Nanobody recognition of a cytoplasmic protein from Terriglobus albidus

A surface that mixes acidic and basic side chains with small hydrophobic groups and exposed backbone poses a problem of complementarity: a binder must cover the nonpolar parts while finding partners for the polar groups it takes out of water. Here a nanobody meets such a site, formed by strands, loops and a short helix on a cytoplasmic protein from Terriglobus albidus. All structures and outcomes are in silico predictions, based on how a model rates the interface, and none is measured.

Target sequence: MATSPVTAADPITCDPEHYTVEFENEKVRVLRIRYGPHEKSPMHSHPPLVGIFLTPHHSRHILANGEVLNMQGNAGDVQYLDSIQHAPENMSDEPFEVIAVELKS

Starting nanobody: EVQLQASGGGLVQPGGSLRLSCAASGITVSSYQMSWYRQAPGKQREVVATILPTGKPYYQDSVEGRFTISRDMAKNTVYLQMNSLKPEDTAVYFCNAKSPTDWFGNYWGQGTQVTVSS

Folding the sequences together gives this model.
Amino acid sequence: MATSPVTAADPITCDPEHYTVEFENEKVRVLRIRYGPHEKSPMHSHPPLVGIFLTPHHSRHILANGEVLNMQGNAGDVQYLDSIQHAPENMSDEPFEVIAVELKS
Amino acid sequence: EVQLQASGGGLVQPGGSLRLSCAASGITVSSYQMSWYRQAPGKQREVVATILPTGKPYYQDSVEGRFTISRDMAKNTVYLQMNSLKPEDTAVYFCNAKSPTDWFGNYWGQGTQVTVSS
Repeated sequence: MATSPVTAADPITCDPEHYTVEFENEKVRVLRIRYGPHEKSPMHSHPPLVGIFLTPHHSRHILANGEVLNMQGNAGDVQYLDSIQHAPENMSDEPFEVIAVELKS
Repeated sequence: EVQLQASGGGLVQPGGSLRLSCAASGITVSSYQMSWYRQAPGKQREVVATILPTGKPYYQDSVEGRFTISRDMAKNTVYLQMNSLKPEDTAVYFCNAKSPTDWFGNYWGQGTQVTVSS
């Protein structure tokens, strides 16, 4: 049996209101990510990335497998993530902002 | 004051074509991430196409190959060329401008109706 892999959409394709491209070259795509209080995004995918949080953050992520991941932290947090498919929600009464450096193999 | 004026909608048969225009004032379209959204009755608004300041386009899977987003810098206008239209493309179409650098730079135009029916 052969099925095509189903990968969630690119965030720019499905949610350009929250995701803007600040810089892109052959090695990286740098996203500026901004969510207002309690805002959500549909399921989307990222390649491996480094996330840099510019604000405090408290978010809930529905992953492609249906699991729920809760994340919170402080401005200045830096995280490496392998590729992810997720639907984030800002659980805070405050907006959050992230720089995500997506790696191109 | 920023204004986005969408126009060009209408009634067309399946397989037909329309070109939507989004004329901008108060901003320069090449400095913004410009998008077309659509909303069918009873459905959530969805993004259809986006063009980056660099000119790189992005398309929803269901319209790729049929729709083309473009812009005319001299007229400060963004276009959506819609070919091979299908009944499921029926919706009110809106243009949006989102600044990559200004948190508050997020502007919406009024919608233009596209109806595809036989």

Residues are numbered sequentially along each chain, without an antibody numbering scheme. At the outset, the nanobody's Gln33 in CDR1 hydrogen-bonds to the backbone of target Pro16, Tyr19 and Val21, and its framework Val47 rests on target Cys14 and Pro16. Lys56 in CDR2 forms a salt bridge with target Glu24, while CDR3 reaches target Glu17 and Arg34. Every substitution is made in the nanobody and compared with the incumbent, the best design so far.

1. Leu52→Thr + Trp103→Arg. Leu52 in CDR2 lies against target Val21, and Trp103 in CDR3 covers target Arg34, Pro95, Phe96 and Glu97. The design outperforms the start in silico and becomes the incumbent. Thr52 still meets Val21, whereas Arg103 keeps only Arg34. Nanobody Tyr58, Lys98 and Pro100 gain contact with target Asp10, Thr20 and Glu22 respectively, and Asn106 loses its hydrogen bond to target Glu17. The loops may settle better without the bulky indole, though neither substitution is isolated.

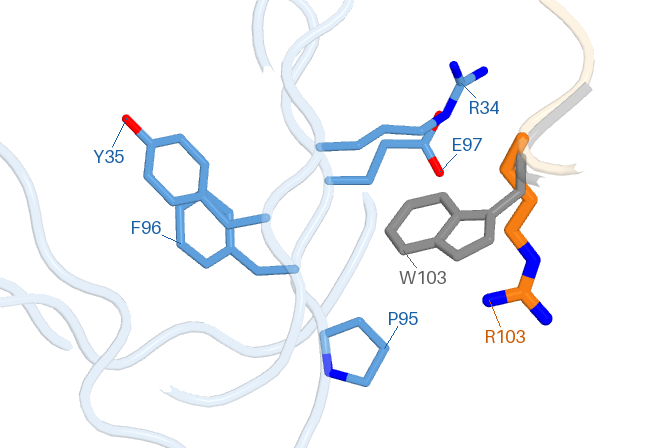
Trp103→Arg beside target Arg34, Pro95, Phe96 and Glu97, with the old side chain gray, the new one orange and target residues blue. Only one of the repeated predictions is pictured each time, with dashes for its possible hydrogen bonds; only those that persist from model to model count as bonds in the text.

2. Lys98→Gln + Ser99→Asn. In CDR3, Lys98 touches target Glu17 and Thr20 and hydrogen-bonds to the Glu17 backbone; Ser99 bonds through its own backbone to target Arg34. Predicted binding falls sharply, and the incumbent stays. No reliable bound arrangement emerges. Removing a positive charge beside a glutamate could be responsible, as could crowding at position 99.

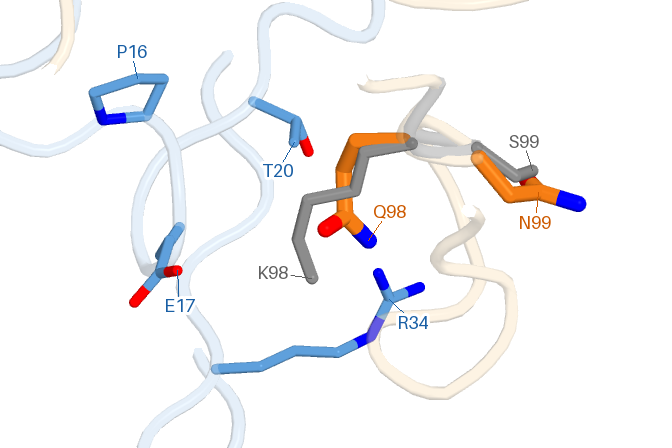
Lys98→Gln + Ser99→Asn laid onto the incumbent's pose, near target Glu17, Thr20 and Arg34.

3. Thr52→Ser + Pro100→His. Thr52 contacts target Val21, while Pro100 in CDR3 leans on target Glu22 and accepts a backbone hydrogen bond from target Arg34. The pair is predicted to diminish binding and is dropped. Ser52 and His100 retain Val21 and Glu22, but the backbone bond moves to target Arg32, and nanobody Thr101 loses both Glu22 and Arg34. Proline's rigidity may help hold this loop in register, and serine also offers Val21 less carbon.

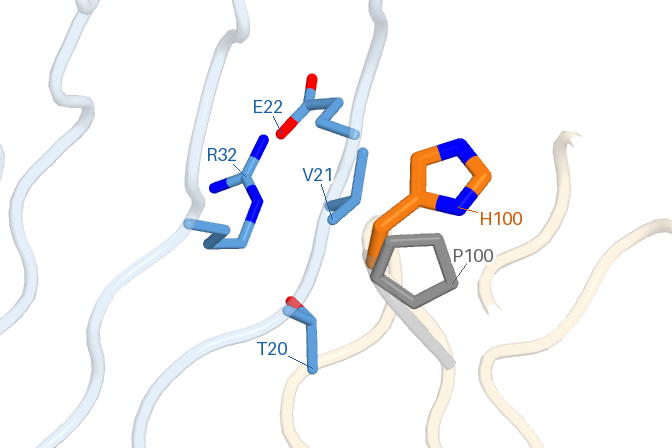
Pro100→His with target Thr20, Val21, Glu22 and Arg32.

4. Pro53→Tyr + Tyr59→Thr. These CDR2 residues only graze the target, Pro53 at Val21 and Tyr59 at Thr13. Together the substitutions are predicted to boost binding, and both are carried forward. Tyr53 stretches along target Val21, Glu22 and Phe23 and hydrogen-bonds to the Glu24 backbone, while Thr59 remains peripheral. Contact with target Thr20 passes from Lys98 to Pro100. The likelier contributor is Tyr53, whose ring can cover a strand while its hydroxyl offers a polar partner.

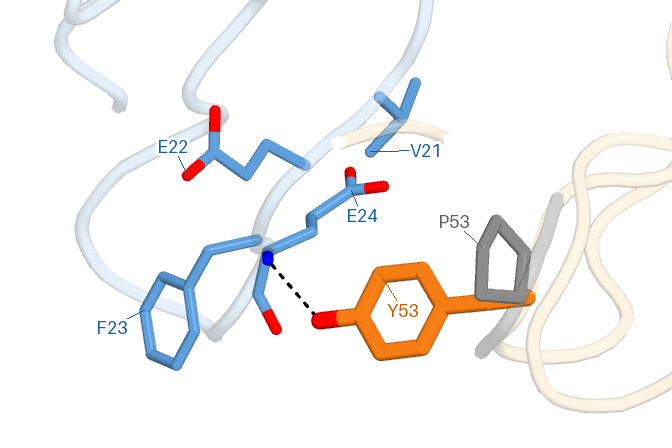
Pro53→Tyr along target Val21, Glu22, Phe23 and Glu24.

5. Thr54→Val + Tyr58→Phe. In CDR2, Thr54 brushes target Glu24; Tyr58 lies across target Asp10, Ile12 and Thr13 and hydrogen-bonds to target Arg29. This design underperforms by a wide margin in silico and is discarded. Val54 stays marginal, and Phe58 preserves the ring contacts without the Arg29 bond. The missing tyrosine hydroxyl is the natural suspect, although position 54 loses a hydroxyl too.

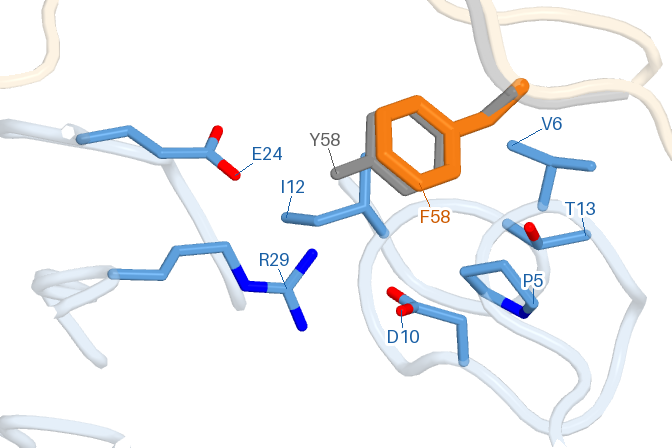
Tyr58→Phe among target Asp10, Ile12, Thr13 and Arg29.

6. Thr50→Pro + Tyr58→Phe. Thr50 in CDR2 nestles against target Ile12 and Pro16, and Tyr58 links that same isoleucine with target Asp10, Thr13 and Arg29. The result is a large predicted loss, leaving the incumbent in place. The nanobody cannot be positioned with confidence. Since design 5 stays docked with Phe58, proline probably does further harm, perhaps by removing a backbone NH that the nanobody's strand needs.

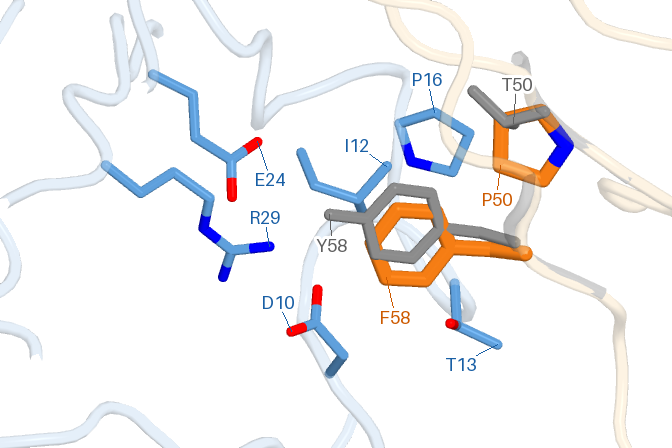
Thr50→Pro + Tyr58→Phe laid onto the incumbent's pose, near target Ile12, Pro16 and Arg29.

7. Thr52→Leu + Arg103→Pro. Thr52 sits on target Val21 and Arg103 on target Arg34. In silico the design underperforms the incumbent, which is retained. Both new residues keep those partners, but Tyr53 shifts its hydrogen bond from the backbone of target Glu24 to that of Glu22, and target Thr20 passes back from Pro100 to Lys98. Leucine's different branching may nudge the neighbouring tyrosine, or proline may reshape CDR3.

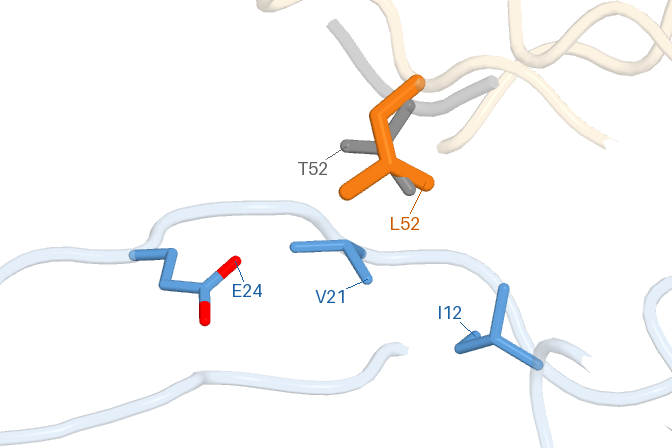
Thr52→Leu with target Ile12, Val21 and Glu24.

8. Tyr53→Asn + Lys98→Pro. Tyr53 spans the target strand from Val21 to Glu24, and Lys98 engages target Glu17. Modelled binding diminishes, so neither substitution is kept. Asn53 hardly reaches Val21 and Glu22, and Pro98 has no lasting partner. Nanobody Arg103 and Phe104 make new contacts with target Arg34, and Phe104 with Pro95, while Pro100 leaves target Thr20 and Glu22 and Tyr58 leaves Thr13. The rearranged CDR3 apparently compensates only in part for the shortened side chains.

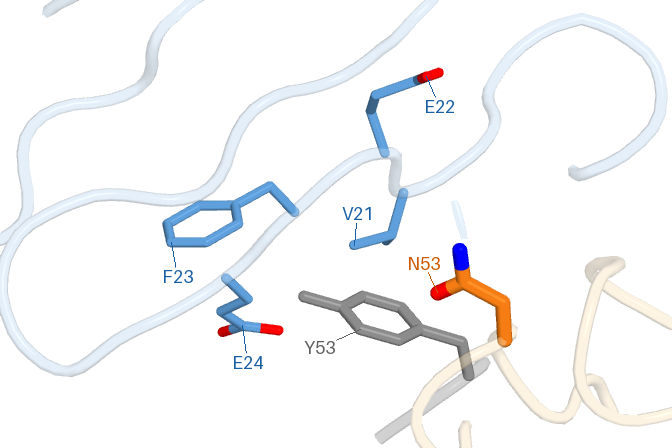
Tyr53→Asn beside target Val21, Glu22, Phe23 and Glu24.

9. Tyr53→Pro + Lys98→Arg. Tyr53 hydrogen-bonds to the backbone of target Glu24, and Lys98 to that of target Glu17, each with packing nearby. The incumbent holds, as this design severely underperforms in silico. Its placement on the target is uncertain. Earlier incumbents dock with Pro53, so suspicion falls on Arg98, whose broad guanidinium may not fit where lysine's compact ammonium group does.

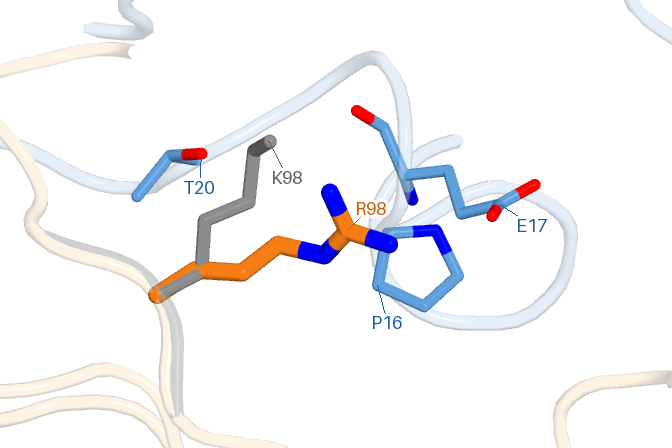
Lys98→Arg laid onto the incumbent's pose, near target Pro16, Glu17 and Thr20.

10. Lys98→Arg + Ser99→Tyr. Lys98 holds target Glu17, whereas Ser99 in this incumbent only skims target Thr20 and Arg34. The combination is predicted to diminish binding greatly and is set aside. Again no dependable complex forms. Positive charge at position 98 seems insufficient by itself, though a large ring at position 99 could also disrupt the loop.

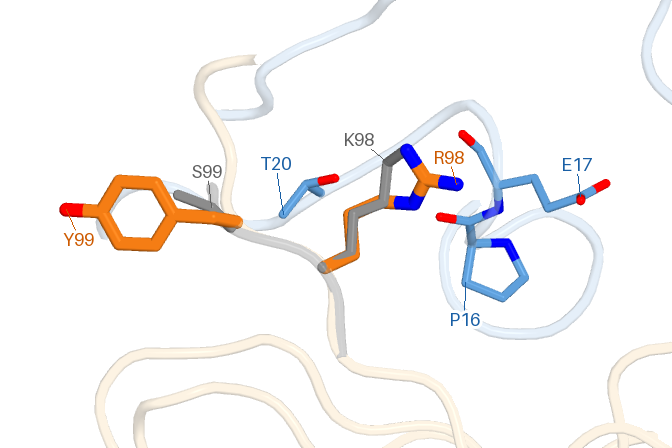
Lys98→Arg + Ser99→Tyr laid onto the incumbent's pose, near target Pro16, Glu17 and Thr20.

11. Thr52→Ile + Thr101→Val. Thr52 touches target Val21; Thr101 in CDR3 rests on target Glu22 and bonds through its backbone to target Arg34. The design outperforms the incumbent in silico and replaces it. Ile52 and Val101 keep these contacts, while Tyr53 releases Val21 and Lys98 takes target Thr20 from Pro100. Both substitutions preserve β-branching and trade a hydroxyl for hydrocarbon, which plausibly eases burial against Val21 and the carbon stem of Glu22. Their separate shares are unknown.

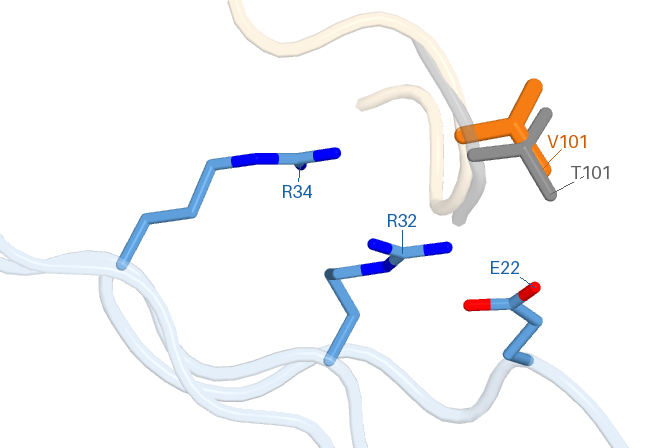
Thr101→Val with target Glu22, Arg32 and Arg34.

12. Tyr53→His + Asp102→Asn. Tyr53 now covers target Glu22 and Phe23 and still bonds to the Glu24 backbone; Asp102 in CDR3 lies at the fringe of target Arg34. A steep drop in predicted binding rules the pair out. His53 touches only target Val21, Asn102 remains marginal, and Val101 loses its bond to Arg34. Histidine may be too short to replace tyrosine, and neutralizing Asp102 may weaken attraction to the arginine.

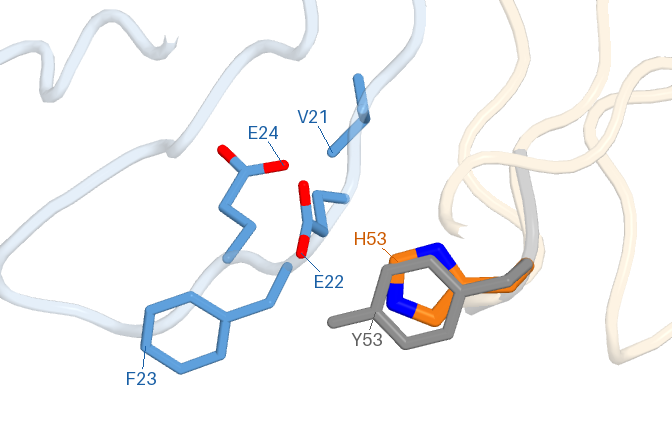
Tyr53→His beside target Val21, Glu22, Phe23 and Glu24.

13. Thr50→Arg + Ser99→Asp. Thr50 fits against target Ile12 and Pro16, and the Ser99 backbone bonds to target Arg34. Computed binding is much poorer, and the incumbent is unchanged. No convincing docking is found. A long, charged arginine probably suits the nonpolar niche at position 50 badly, while Asp99 adds negative charge to a loop facing target glutamates.

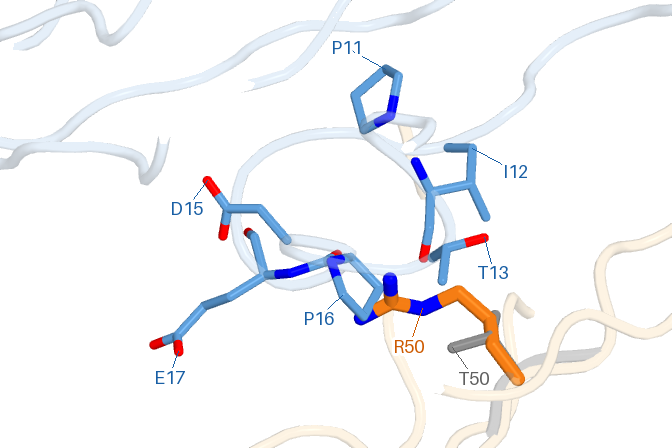
Thr50→Arg laid onto the incumbent's pose, near target Ile12, Thr13, Asp15 and Pro16.

14. Ile52→Ala + Val101→Ile. Ile52 covers target Val21, and Val101 contacts target Glu22 and Arg34. The variant underperforms heavily in silico and is not adopted. Its binding mode is unresolved. Alanine may leave a gap over Val21, consistent with the setback involving Ser52, but crowding by Ile101 cannot be excluded.

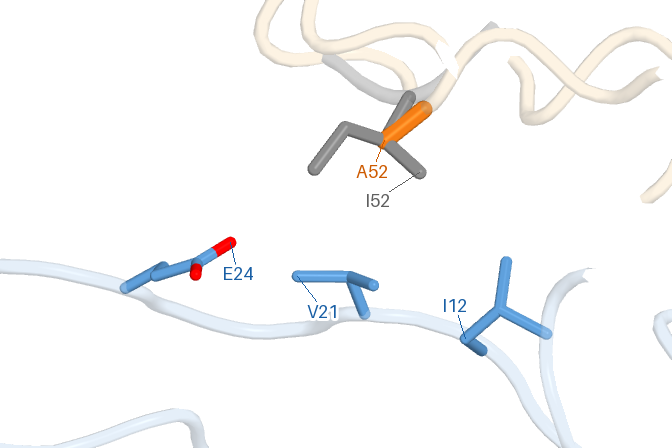
Ile52→Ala with target Ile12, Val21 and Glu24.

15. Tyr32→Asn + Thr54→Ser. Neither Tyr32 in CDR1 nor Thr54 in CDR2 has a persistent target partner in the incumbent. Predicted binding is essentially unchanged, and the incumbent is kept. The replacements also stay clear of the target, which probably explains the tolerance. Val101 loses its bond to target Arg34, so that bond alone seems unlikely to be decisive.

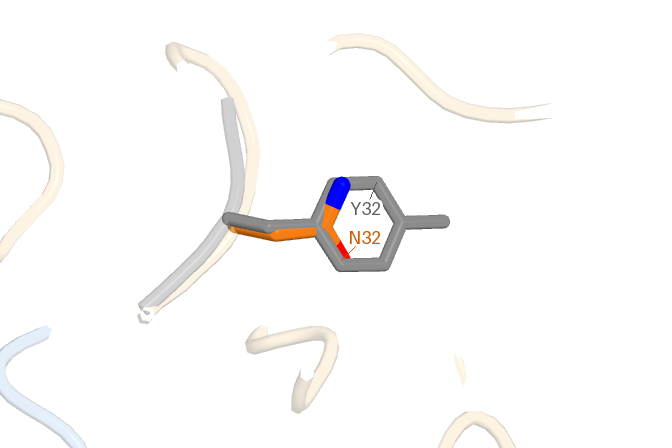
Tyr32→Asn, with no target residue close enough to be drawn.

16. Ile52→Thr + Tyr58→Arg. Ile52 meets target Val21, while Tyr58 lies over target Asp10, Ile12 and Thr13 and bonds to target Arg29. These substitutions are predicted to diminish binding markedly and are rejected. The model settles on no credible complex. Earlier incumbents accommodate Thr52, making Arg58 the likelier cause: it removes the ring and could put a positive charge near Arg29.

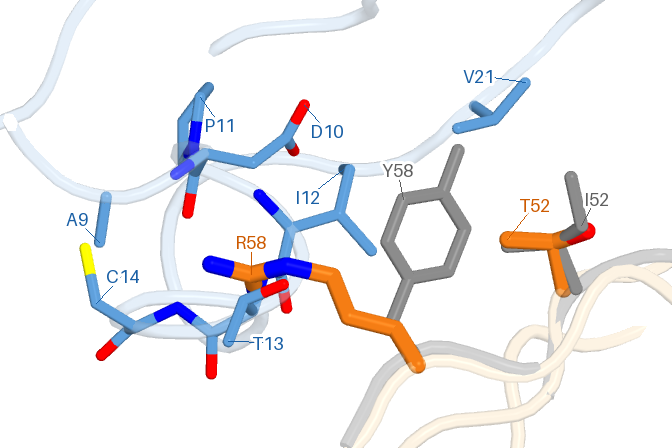
Ile52→Thr + Tyr58→Arg laid onto the incumbent's pose, near target Asp10, Ile12, Thr13 and Val21.

The best overall is design 11, which differs from the start by Leu52→Ile + Pro53→Tyr + Tyr59→Thr + Thr101→Val + Trp103→Arg. It far outperforms the start in silico, although its interface is predicted with only moderate confidence.

Final nanobody: EVQLQASGGGLVQPGGSLRLSCAASGITVSSYQMSWYRQAPGKQREVVATIIYTGKPYTQDSVEGRFTISRDMAKNTVYLQMNSLKPEDTAVYFCNAKSPVDRFGNYWGQGTQVTVSS

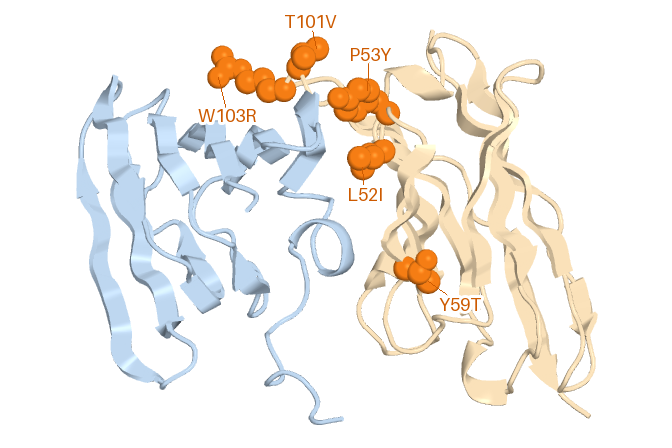
The whole final complex, with the target pale blue, the nanobody pale orange and side chains that differ from the start as orange spheres.

Because substitutions come in pairs, preferences at single positions remain inferences. The predictions favor a CDR2 with compact Thr50 against target Ile12 and Pro16, a β-branched residue, preferably Ile52, on target Val21, and tyrosines at 53 and 58 that combine ring packing with hydrogen bonds to the target's Glu24 backbone and Arg29. In CDR3 they favor Lys98 at target Glu17, followed by small Ser99, rigid Pro100 and nonpolar Val101 along target Glu22 and Arg34; position 103 needs no large aromatic. Nanobody Gln33, Tyr37, Val47 and Lys56 also carry the final interface but are never varied.

The predictions argue against shrinking positions 52 and 53, stripping Tyr58 of its hydroxyl or ring, placing proline or arginine at 50, enlarging Ser99, and replacing Lys98, even with arginine.